# Side-chain swaps at a nanobody interface with a putative quinol monooxygenase

The target was a putative quinol monooxygenase from Sessilibacter corallicola, or possibly one domain of it.

Target sequence: MSFVVISHVKYPAELAEKIQQAGQDLVPVIRAQPGIISFNFHKGNDENCTMMYWECESDQAYAACFQAPEWLSIMEANKALFASEGVEFAQSTYTKLA

The site combined a helical surface rich in nonpolar side chains, a connecting loop and neighboring strands bearing charged residues. The binder was a nanobody (VHH) that engaged it through all three complementarity-determining regions (CDRs).

Starting nanobody: QVQLQESGGGLVQPGGSLRLSCAASGSISGYNKVGWYRQAPGKQREQVATIVFRDLIAYADSVKGRFTISRDNAKNTVYLQMNSLKPEDTAVYYCNAIRRETSGWRDISWGQGTQVTVSS

Folding the sequences together gives this model.
Amino acid sequence: MSFVVISHVKYPAELAEKIQQAGQDLVPVIRAQPGIISFNFHKGNDENCTMMYWECESDQAYAACFQAPEWLSIMEANKALFASEGVEFAQSTYTKLA
Amino acid sequence: QVQLQESGGGLVQPGGSLRLSCAASGSISGYNKVGWYRQAPGKQREQVATIVFRDLIAYADSVKGRFTISRDNAKNTVYLQMNSLKPEDTAVYYCNAIRRETSGWRDISWGQGTQVTVSS
């Protein structure tokens, strides 16, 4: 059974371009990690947010992405952006049933 | 909503150290933004140290190299180790935790504060 994560980044309007670009930079990195079946990056239509859909072979495969050197490098380069006031993160996990 | 209570403040000499603790009433492992703020008399509250996402840490420039934030999810506690304290660090220190649900709901918690005084 696939392990699914839906995650969000909410941001103030003035940070939208930077947040969206950071997410774009991560797409190929995440998709290249072992055990990632798919990763899709979305811009919210009704609010200032991005939504990430992850389908992984396991929760361990998902967690391992956060130890990948390329992922860490991009996140470290953007840490001040992500710590900015109004930037918030959410996630929920699921088991794929169909 | 989690309730937060700070402790560990007090009076200390310049160059001294203090460790602040922020005890949460429940699990903080789902809070993707936790941190410390401070407010000195007559000044606006400022961000001091923040843990963002899992373990990404950002510090205010004025405290880099002197302060260390950490959290212990098993104990539902966030810590601020403050070393090489200066009179300019005198303030009420507040703990803050933010969780956002994918449904859009937000859970924002602030502690009541703990006084830190660095006397010259």
């Amino acid at each position: 059974m696939s392990f699914v994560v839906i995650s969000h980044v909410k941001y103030p309007a003035e940070l939208a371009e930077k947040i969206q670009q950071a997410g774009q930079d991560l797409v190929p990195v995440i998709r290249a990690q072992p055990g990632i079946i798919s990763f899709n990056f979305h811009k919210g239509n009704d609010e200032n947010c991005t939504m990430m859909y992850w389908e992984c072979e396991s929760d361990q495969a998902y967690a391992a992405c956060f130890q990948a050197p390329e992922w860490l490098s991009i996140m470290e380069a953007n840490k001040a952006l992500f710590a900015s006031e109004g930037v918030e993160f959410a996630q929920s996990t699921y088991t794929k049933l169909a | 909503q989690v309730q937060l209570q700070e402790s560990g403040g007090g009076l200390v000499q310049p160059g001294g150290s203090l460790r602040l603790s922020c005890a949460a009433s429940g699990s903080i492992s789902g809070y993707n933004k936790v941190g410390w703020y401070r407010q000195a008399p007559g000044k606006q509250r400022e961000q001091v140290a923040t843990i963002v996402f899992r373990d990404l840490i950002a510090y205010a420039d004025s405290v880099k190299g002197r302060f260390t934030i950490s959290r212990d999810n098993a104990k539902n506690t966030v810590y601020l180790q403050m070393n090489s304290l200066k009179p300019e660090d005198t303030a009420v220190y507040y703990c803050n935790a933010i969780r956002r649900e994918t449904s859009g709901w937000r859970d924002i918690s602030w502690g009541q504060g703990t006084q830190v005084t660095v006397s010259s």

All structures and effects on binding were computed, and none was tested experimentally. Each variant added one swap to the baseline, the best design up to that point. Residues are numbered sequentially along each chain, without an antibody numbering scheme.

## The helical face and the neighboring strands

Taken on its own, p.Arg54Lys in CDR2 was predicted to be binding-neutral. Arginine had rested against target Phe66, which lysine only grazed. Both side chains are long and positively charged, which may have made them interchangeable. The baseline kept Arg54.

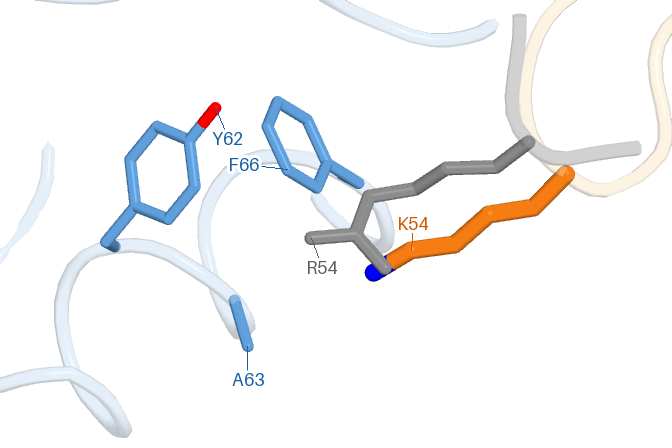
The p.Arg54Lys swap, with the old side chain in gray, the new one in orange and target Tyr62, Ala63 and Phe66 in blue. Each close-up shows one of several predicted models, with close polar atoms joined by dashes; the text counts only contacts that most of the models share.

Once p.Thr102Val was made in CDR3, the modeled interaction was strengthened. Threonine had contacted target His8, Ala90, Gln91 and Ser92, hydrogen-bonding to the last. Valine lost that bond and the His8 contact but kept the remaining packing, while binder Tyr37 gained contact with target Glu85. Replacing a hydroxyl with a methyl preserves shape and probably made the side chain easier to bury against the strand. This variant became the baseline.

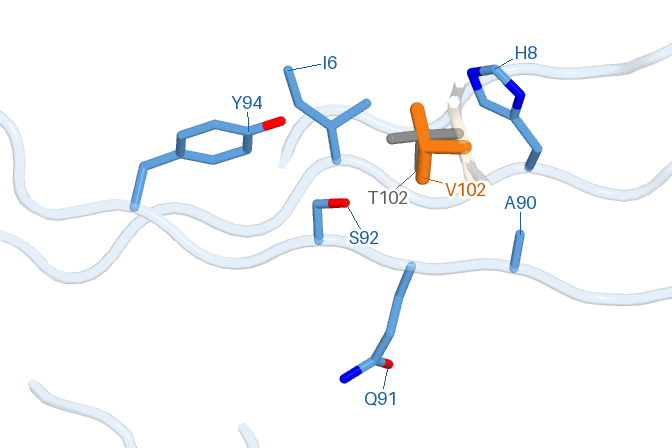
The p.Thr102Val swap beside target His8, Ala90, Gln91 and Ser92.

Against the new baseline, p.Ile57Thr in CDR2 was equivalent in predicted binding. Isoleucine had scarcely reached target Lys79, whereas threonine formed a backbone hydrogen bond to it. Losses elsewhere may have offset that gain: binder Phe53 left target Phe89, and binder Leu56 left target Lys79 and Phe82. The swap was not retained.

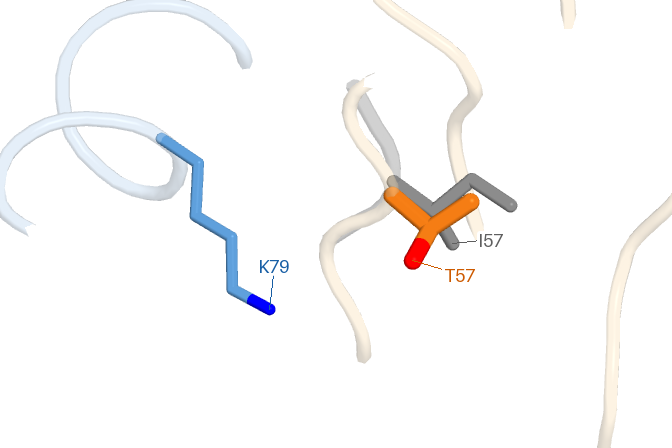
The p.Ile57Thr swap next to target Lys79.

By itself, p.Leu56Phe in CDR2 appeared to disfavor binding strongly in the model. Leucine had nestled among Met75, Lys79 and Phe82 on the target's helical face. The variant could not be placed reliably, so its contacts were unknown, but a rigid ring may have been too bulky for that space. Leu56 stayed.

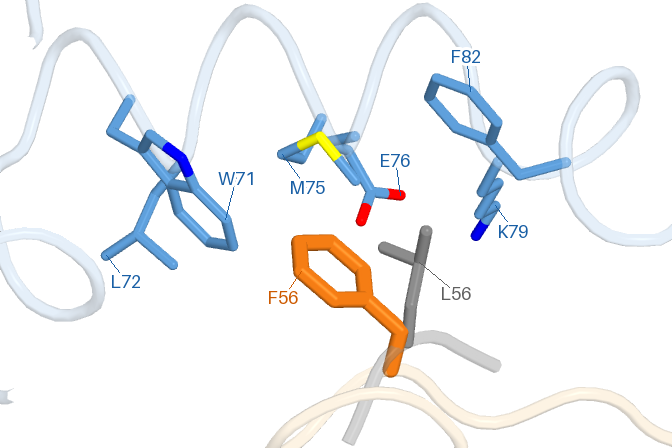
The p.Leu56Phe swap among target Trp71, Met75, Lys79 and Phe82.

## The connecting loop and the adjoining helices

With p.Lys33Arg in CDR1, the predicted interaction was preserved. Like lysine, arginine lay against target Ala83 and hydrogen-bonded to the backbone of Ala83, Ser84 and Val87, suggesting that either flexible cation could serve these carbonyls. Binder Val102 gained contact with target His8, while binder Ile98 lost contact with target Glu88. The baseline kept lysine.

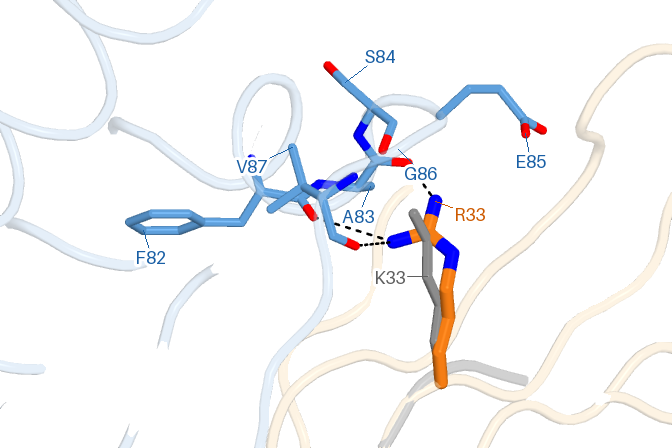
The p.Lys33Arg swap beside the target segment from Phe82 to Val87.

Relative to the baseline, p.Arg54Phe was predicted to bind far more weakly and was discarded. Arginine had leaned on target Phe66, and although an aromatic partner might seem suitable there, the variant had no dependable binding geometry. Since lysine was tolerated, this position may have needed flexibility, positive charge or both.

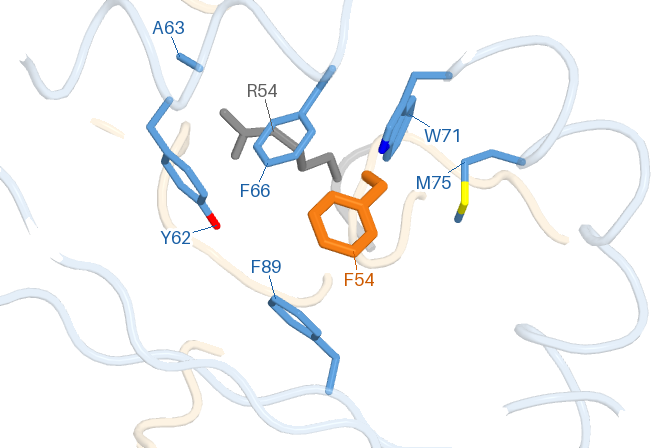
The p.Arg54Phe swap near target Tyr62, Phe66, Trp71 and Met75.

In isolation, p.Lys33Tyr was predicted to disfavor binding severely. Lysine had bonded to the target backbone at Ala83, Ser84 and Val87, but no trustworthy complex emerged with tyrosine. A neutral, rigid ring with one hydroxyl probably could not gather several carbonyls as lysine and arginine did. Lys33 was retained.

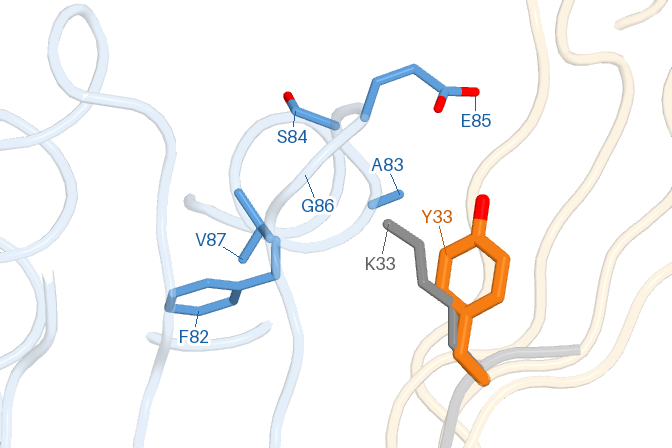
The p.Lys33Tyr variant laid onto the earlier design's pose, with target Phe82 through Val87.

After p.Leu56Pro, the computed interaction was greatly undermined. Leucine's fit against target Met75, Lys79 and Phe82 gave way to an uncertain placement of the whole nanobody. Proline has little reach and restricts the backbone, so this result, alongside that for phenylalanine, suggested a need for leucine's particular shape. The baseline was unchanged.

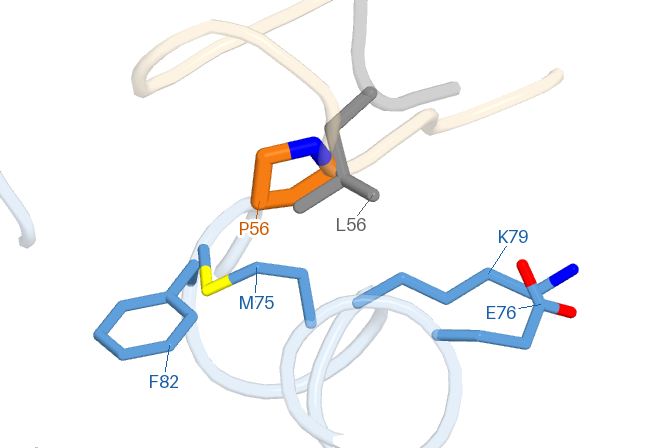
The p.Leu56Pro swap facing target Met75, Glu76, Lys79 and Phe82.

## The strand surface and the nonpolar patch

Compared with the baseline, p.Val102Ser was weaker in predicted binding. Valine had covered target Ala90, Gln91 and Ser92, whereas serine hydrogen-bonded to Ser92 and to the backbone of Ile6 and Ser92. Binder Tyr37 also lost a hydrogen bond to target Glu85, and packing against target Phe82 and Glu88 diminished. The new bonds, formed in competition with water, apparently did not repay the lost nonpolar contact. Valine stayed.

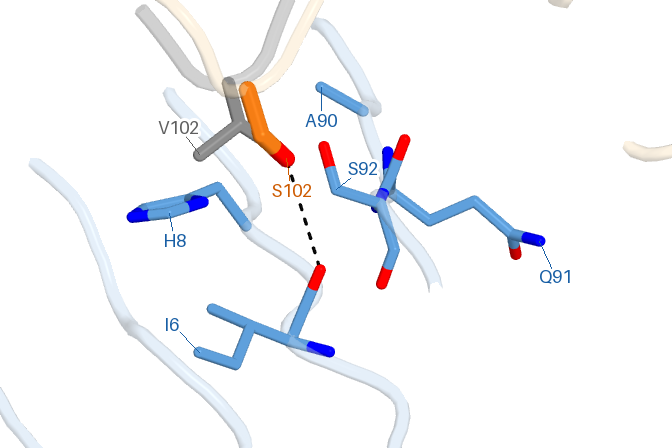
The p.Val102Ser swap with target Ile6, His8, Ala90, Gln91 and Ser92.

Considered alone, p.Val102His appeared to disfavor modeled binding. Of valine's target partners, Ala90, Gln91 and Ser92, histidine kept only Ser92. Other contacts rearranged, with binder Arg45 gaining a salt bridge to target Glu85 and binder Phe53 leaving target Phe66. The larger, polar ring seemed less suited to this surface than compact, nonpolar valine, which was kept.

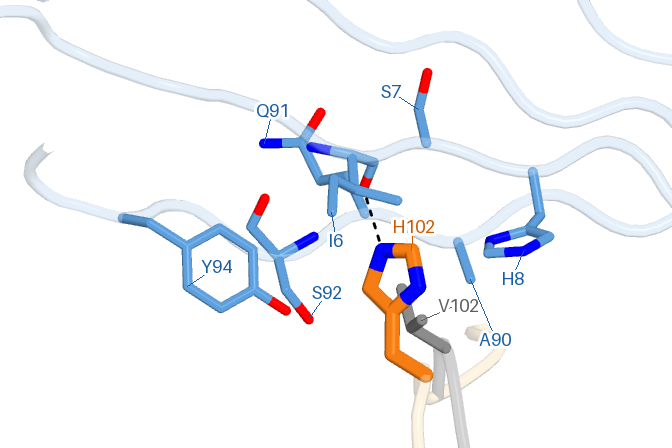
The p.Val102His swap near target His8, Ala90, Gln91, Ser92 and Tyr94.

Once p.Val52Asp was introduced in CDR2, the predicted interaction was severely weakened. Valine had sat against target Phe82, Ala83 and Phe89. Aspartate found no consistent partner, and the nanobody adopted a different pose, plausibly because burying a carboxylate in this hydrophobic patch would be costly. The swap was dropped.

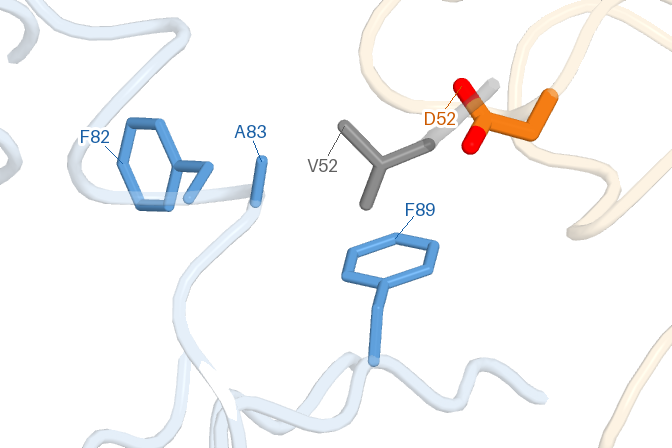
The p.Val52Asp swap with target Phe82, Ala83 and Phe89.

Set against the baseline, p.Asn32Met in CDR1 gave weaker predicted binding and was not kept. Both side chains touched target Phe89, but only asparagine hydrogen-bonded to its backbone. Elsewhere, binder Lys33 gained contacts while binder Phe53 lost target Phe66, among other shifts. Methionine's side chain cannot donate a hydrogen bond and accepts poorly, so it may have left the strand backbone unsatisfied.

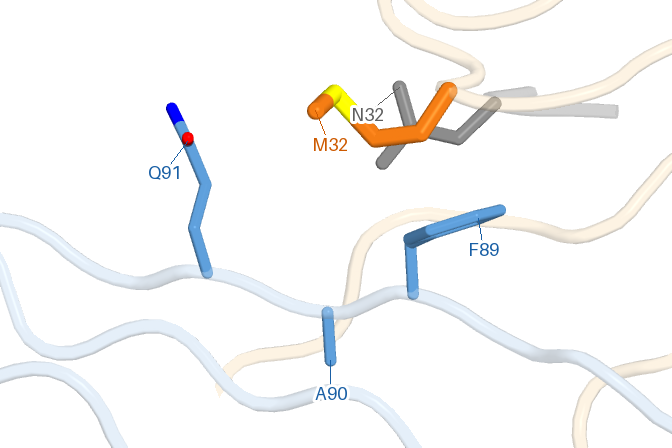
The p.Asn32Met swap along target Phe89, Ala90 and Gln91.

On its own, p.Leu56Val was expected to disfavor binding strongly. Leucine had spanned target Met75, Lys79 and Phe82, whereas the valine variant could not be positioned with confidence. Valine is shorter and branches nearer the backbone. Together with phenylalanine and proline, it suggested that hydrophobicity without leucine's reach and shape was insufficient. Leu56 remained.

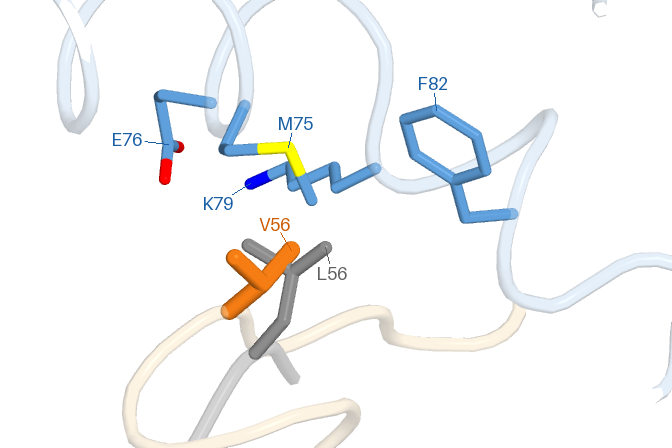
The p.Leu56Val swap beside target Met75, Glu76, Lys79 and Phe82.

## The charged strand residues and the helical face

With p.Arg106Val in CDR3, the modeled interaction was sharply undermined. Arginine had lain along target Glu88 and formed a salt bridge with it, while valine made no lasting target contact. Binder Val102 picked up target His8, and binder Tyr37 lost its packing against target Glu85. Removal of the charge pair probably drove the decline, and Arg106 was kept.

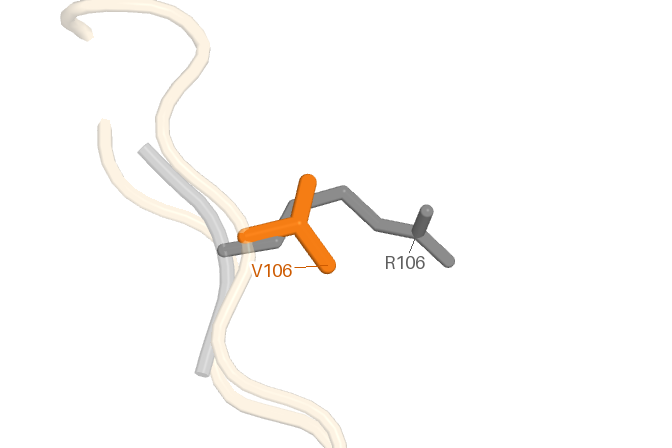
The p.Arg106Val swap, with the old binder laid onto the new pose and no target residue close enough to be drawn.

Versus the baseline, p.Phe53Ile in CDR2 was about equal in predicted binding. Phenylalanine had contacted target Phe66, Trp71, Met75 and Phe89, of which isoleucine retained Met75 and Phe89. Binder Arg54 may have compensated by reaching target Trp71 and hydrogen-bonding to Tyr62, although framework contacts with target Ala83 and Glu85 were lost. The ring thus seemed dispensable, but the baseline kept it.

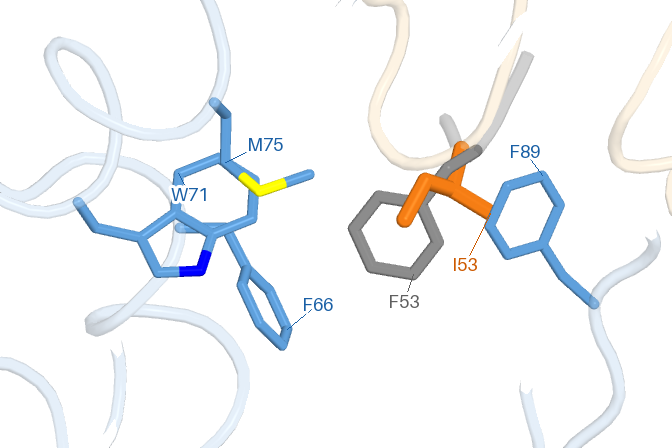
The p.Phe53Ile swap among target Phe66, Trp71, Met75 and Phe89.

Taken alone, p.Ala58Val in CDR2 appeared binding-neutral in the model. Alanine had only brushed target Lys79, Ala80 and Ala83, whereas valine pressed against them, and binder Ile57 gained a backbone hydrogen bond to target Lys79. However, binder Tyr37 parted from target Glu85 and binder Leu56 from target Phe82, possibly canceling the benefit. The swap was not carried forward.

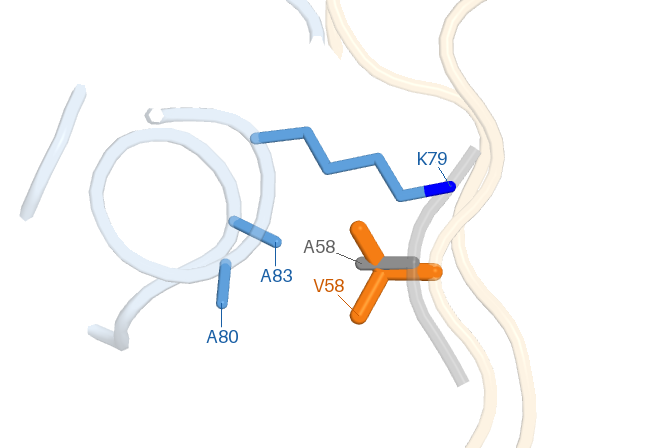
The p.Ala58Val swap next to target Lys79, Ala80 and Ala83.

Once p.Arg106Tyr was made, the predicted interaction was much weaker. The salt bridge to target Glu88 disappeared, and tyrosine settled against target Lys10, Phe89 and Ala90 as the pose shifted and contacts around the connecting loop rearranged. Read with the valine result, this suggested that neutral packing could not replace a cation opposite Glu88. The baseline stood.

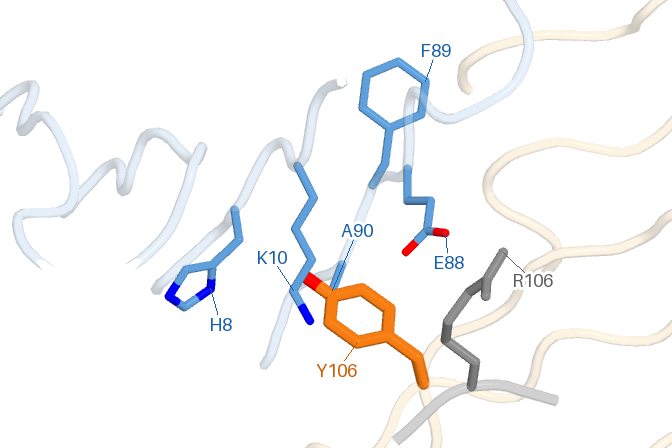
The p.Arg106Tyr swap with target Lys10, Glu88, Phe89 and Ala90.

Compared with the baseline, p.Val52Leu was stronger in predicted binding. Leucine kept valine's contacts with target Phe82 and Phe89 and exchanged Ala83 for Lys79. Binder Lys33 gained a hydrogen bond to the backbone of target Phe82, and binder Arg45 a salt bridge to target Glu85. Framework hydrogen bonds to target Ala83 and Glu85 were lost, as was the contact of binder Phe53 with target Phe66. The longer nonpolar side chain probably filled the patch better, consistent with aspartate's poor showing. This variant became the baseline.

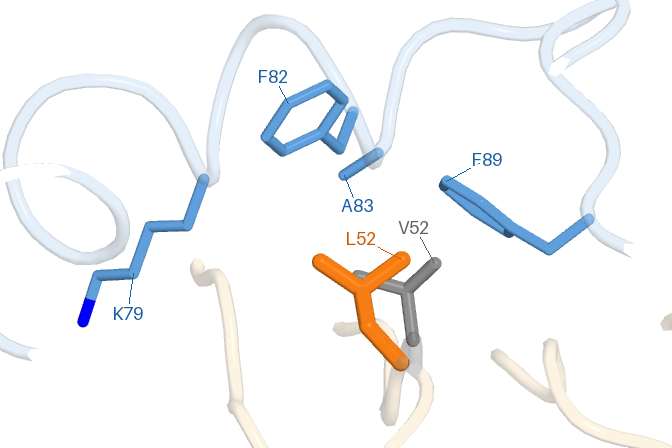
The p.Val52Leu swap among target Lys79, Phe82, Ala83 and Phe89.

## The interface as a whole

The best design carried p.Val52Leu and p.Thr102Val. It was predicted to bind far better than the starting nanobody, and its interface was modeled with confidence.

Final nanobody: QVQLQESGGGLVQPGGSLRLSCAASGSISGYNKVGWYRQAPGKQREQVATILFRDLIAYADSVKGRFTISRDNAKNTVYLQMNSLKPEDTAVYYCNAIRREVSGWRDISWGQGTQVTVSS

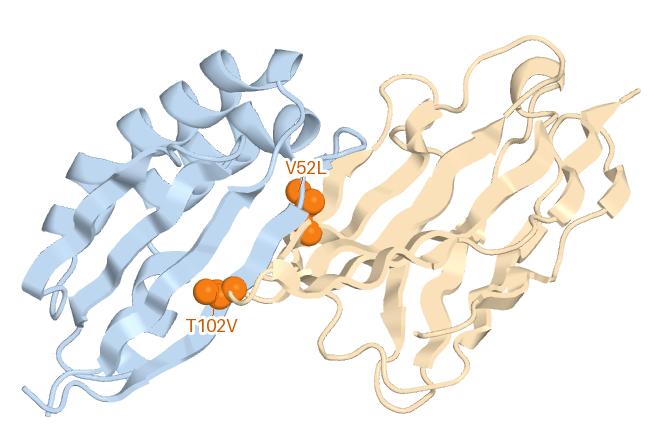
The final complex, with the target in pale blue, the binder in pale orange and the changed side chains, Leu52 and Val102, as orange spheres.

The predictions favored closely fitted aliphatic side chains: leucine at binder position 52 against target Phe82 and Phe89, leucine at 56 beside target Met75, and valine at 102 over target Ala90 to Ser92. They also favored specific polar anchors: asparagine at binder position 32 for the backbone of target Phe89, lysine or arginine at 33 for the carbonyls around the connecting loop, and arginine at 106 for target Glu88. Isoleucine at 53, lysine at 54, threonine at 57 and valine at 58 were each tolerated in the binder without clear gain.

The models argued against acidic charge at binder position 52, polar side chains at 102, methionine at 32, aromatic rings at 33 or 54, neutral replacements at 106, and phenylalanine, proline or valine at 56. Added hydrogen bonds or packing did not reliably help, and predicted binding improved only when modest nonpolar swaps left the polar anchors in place.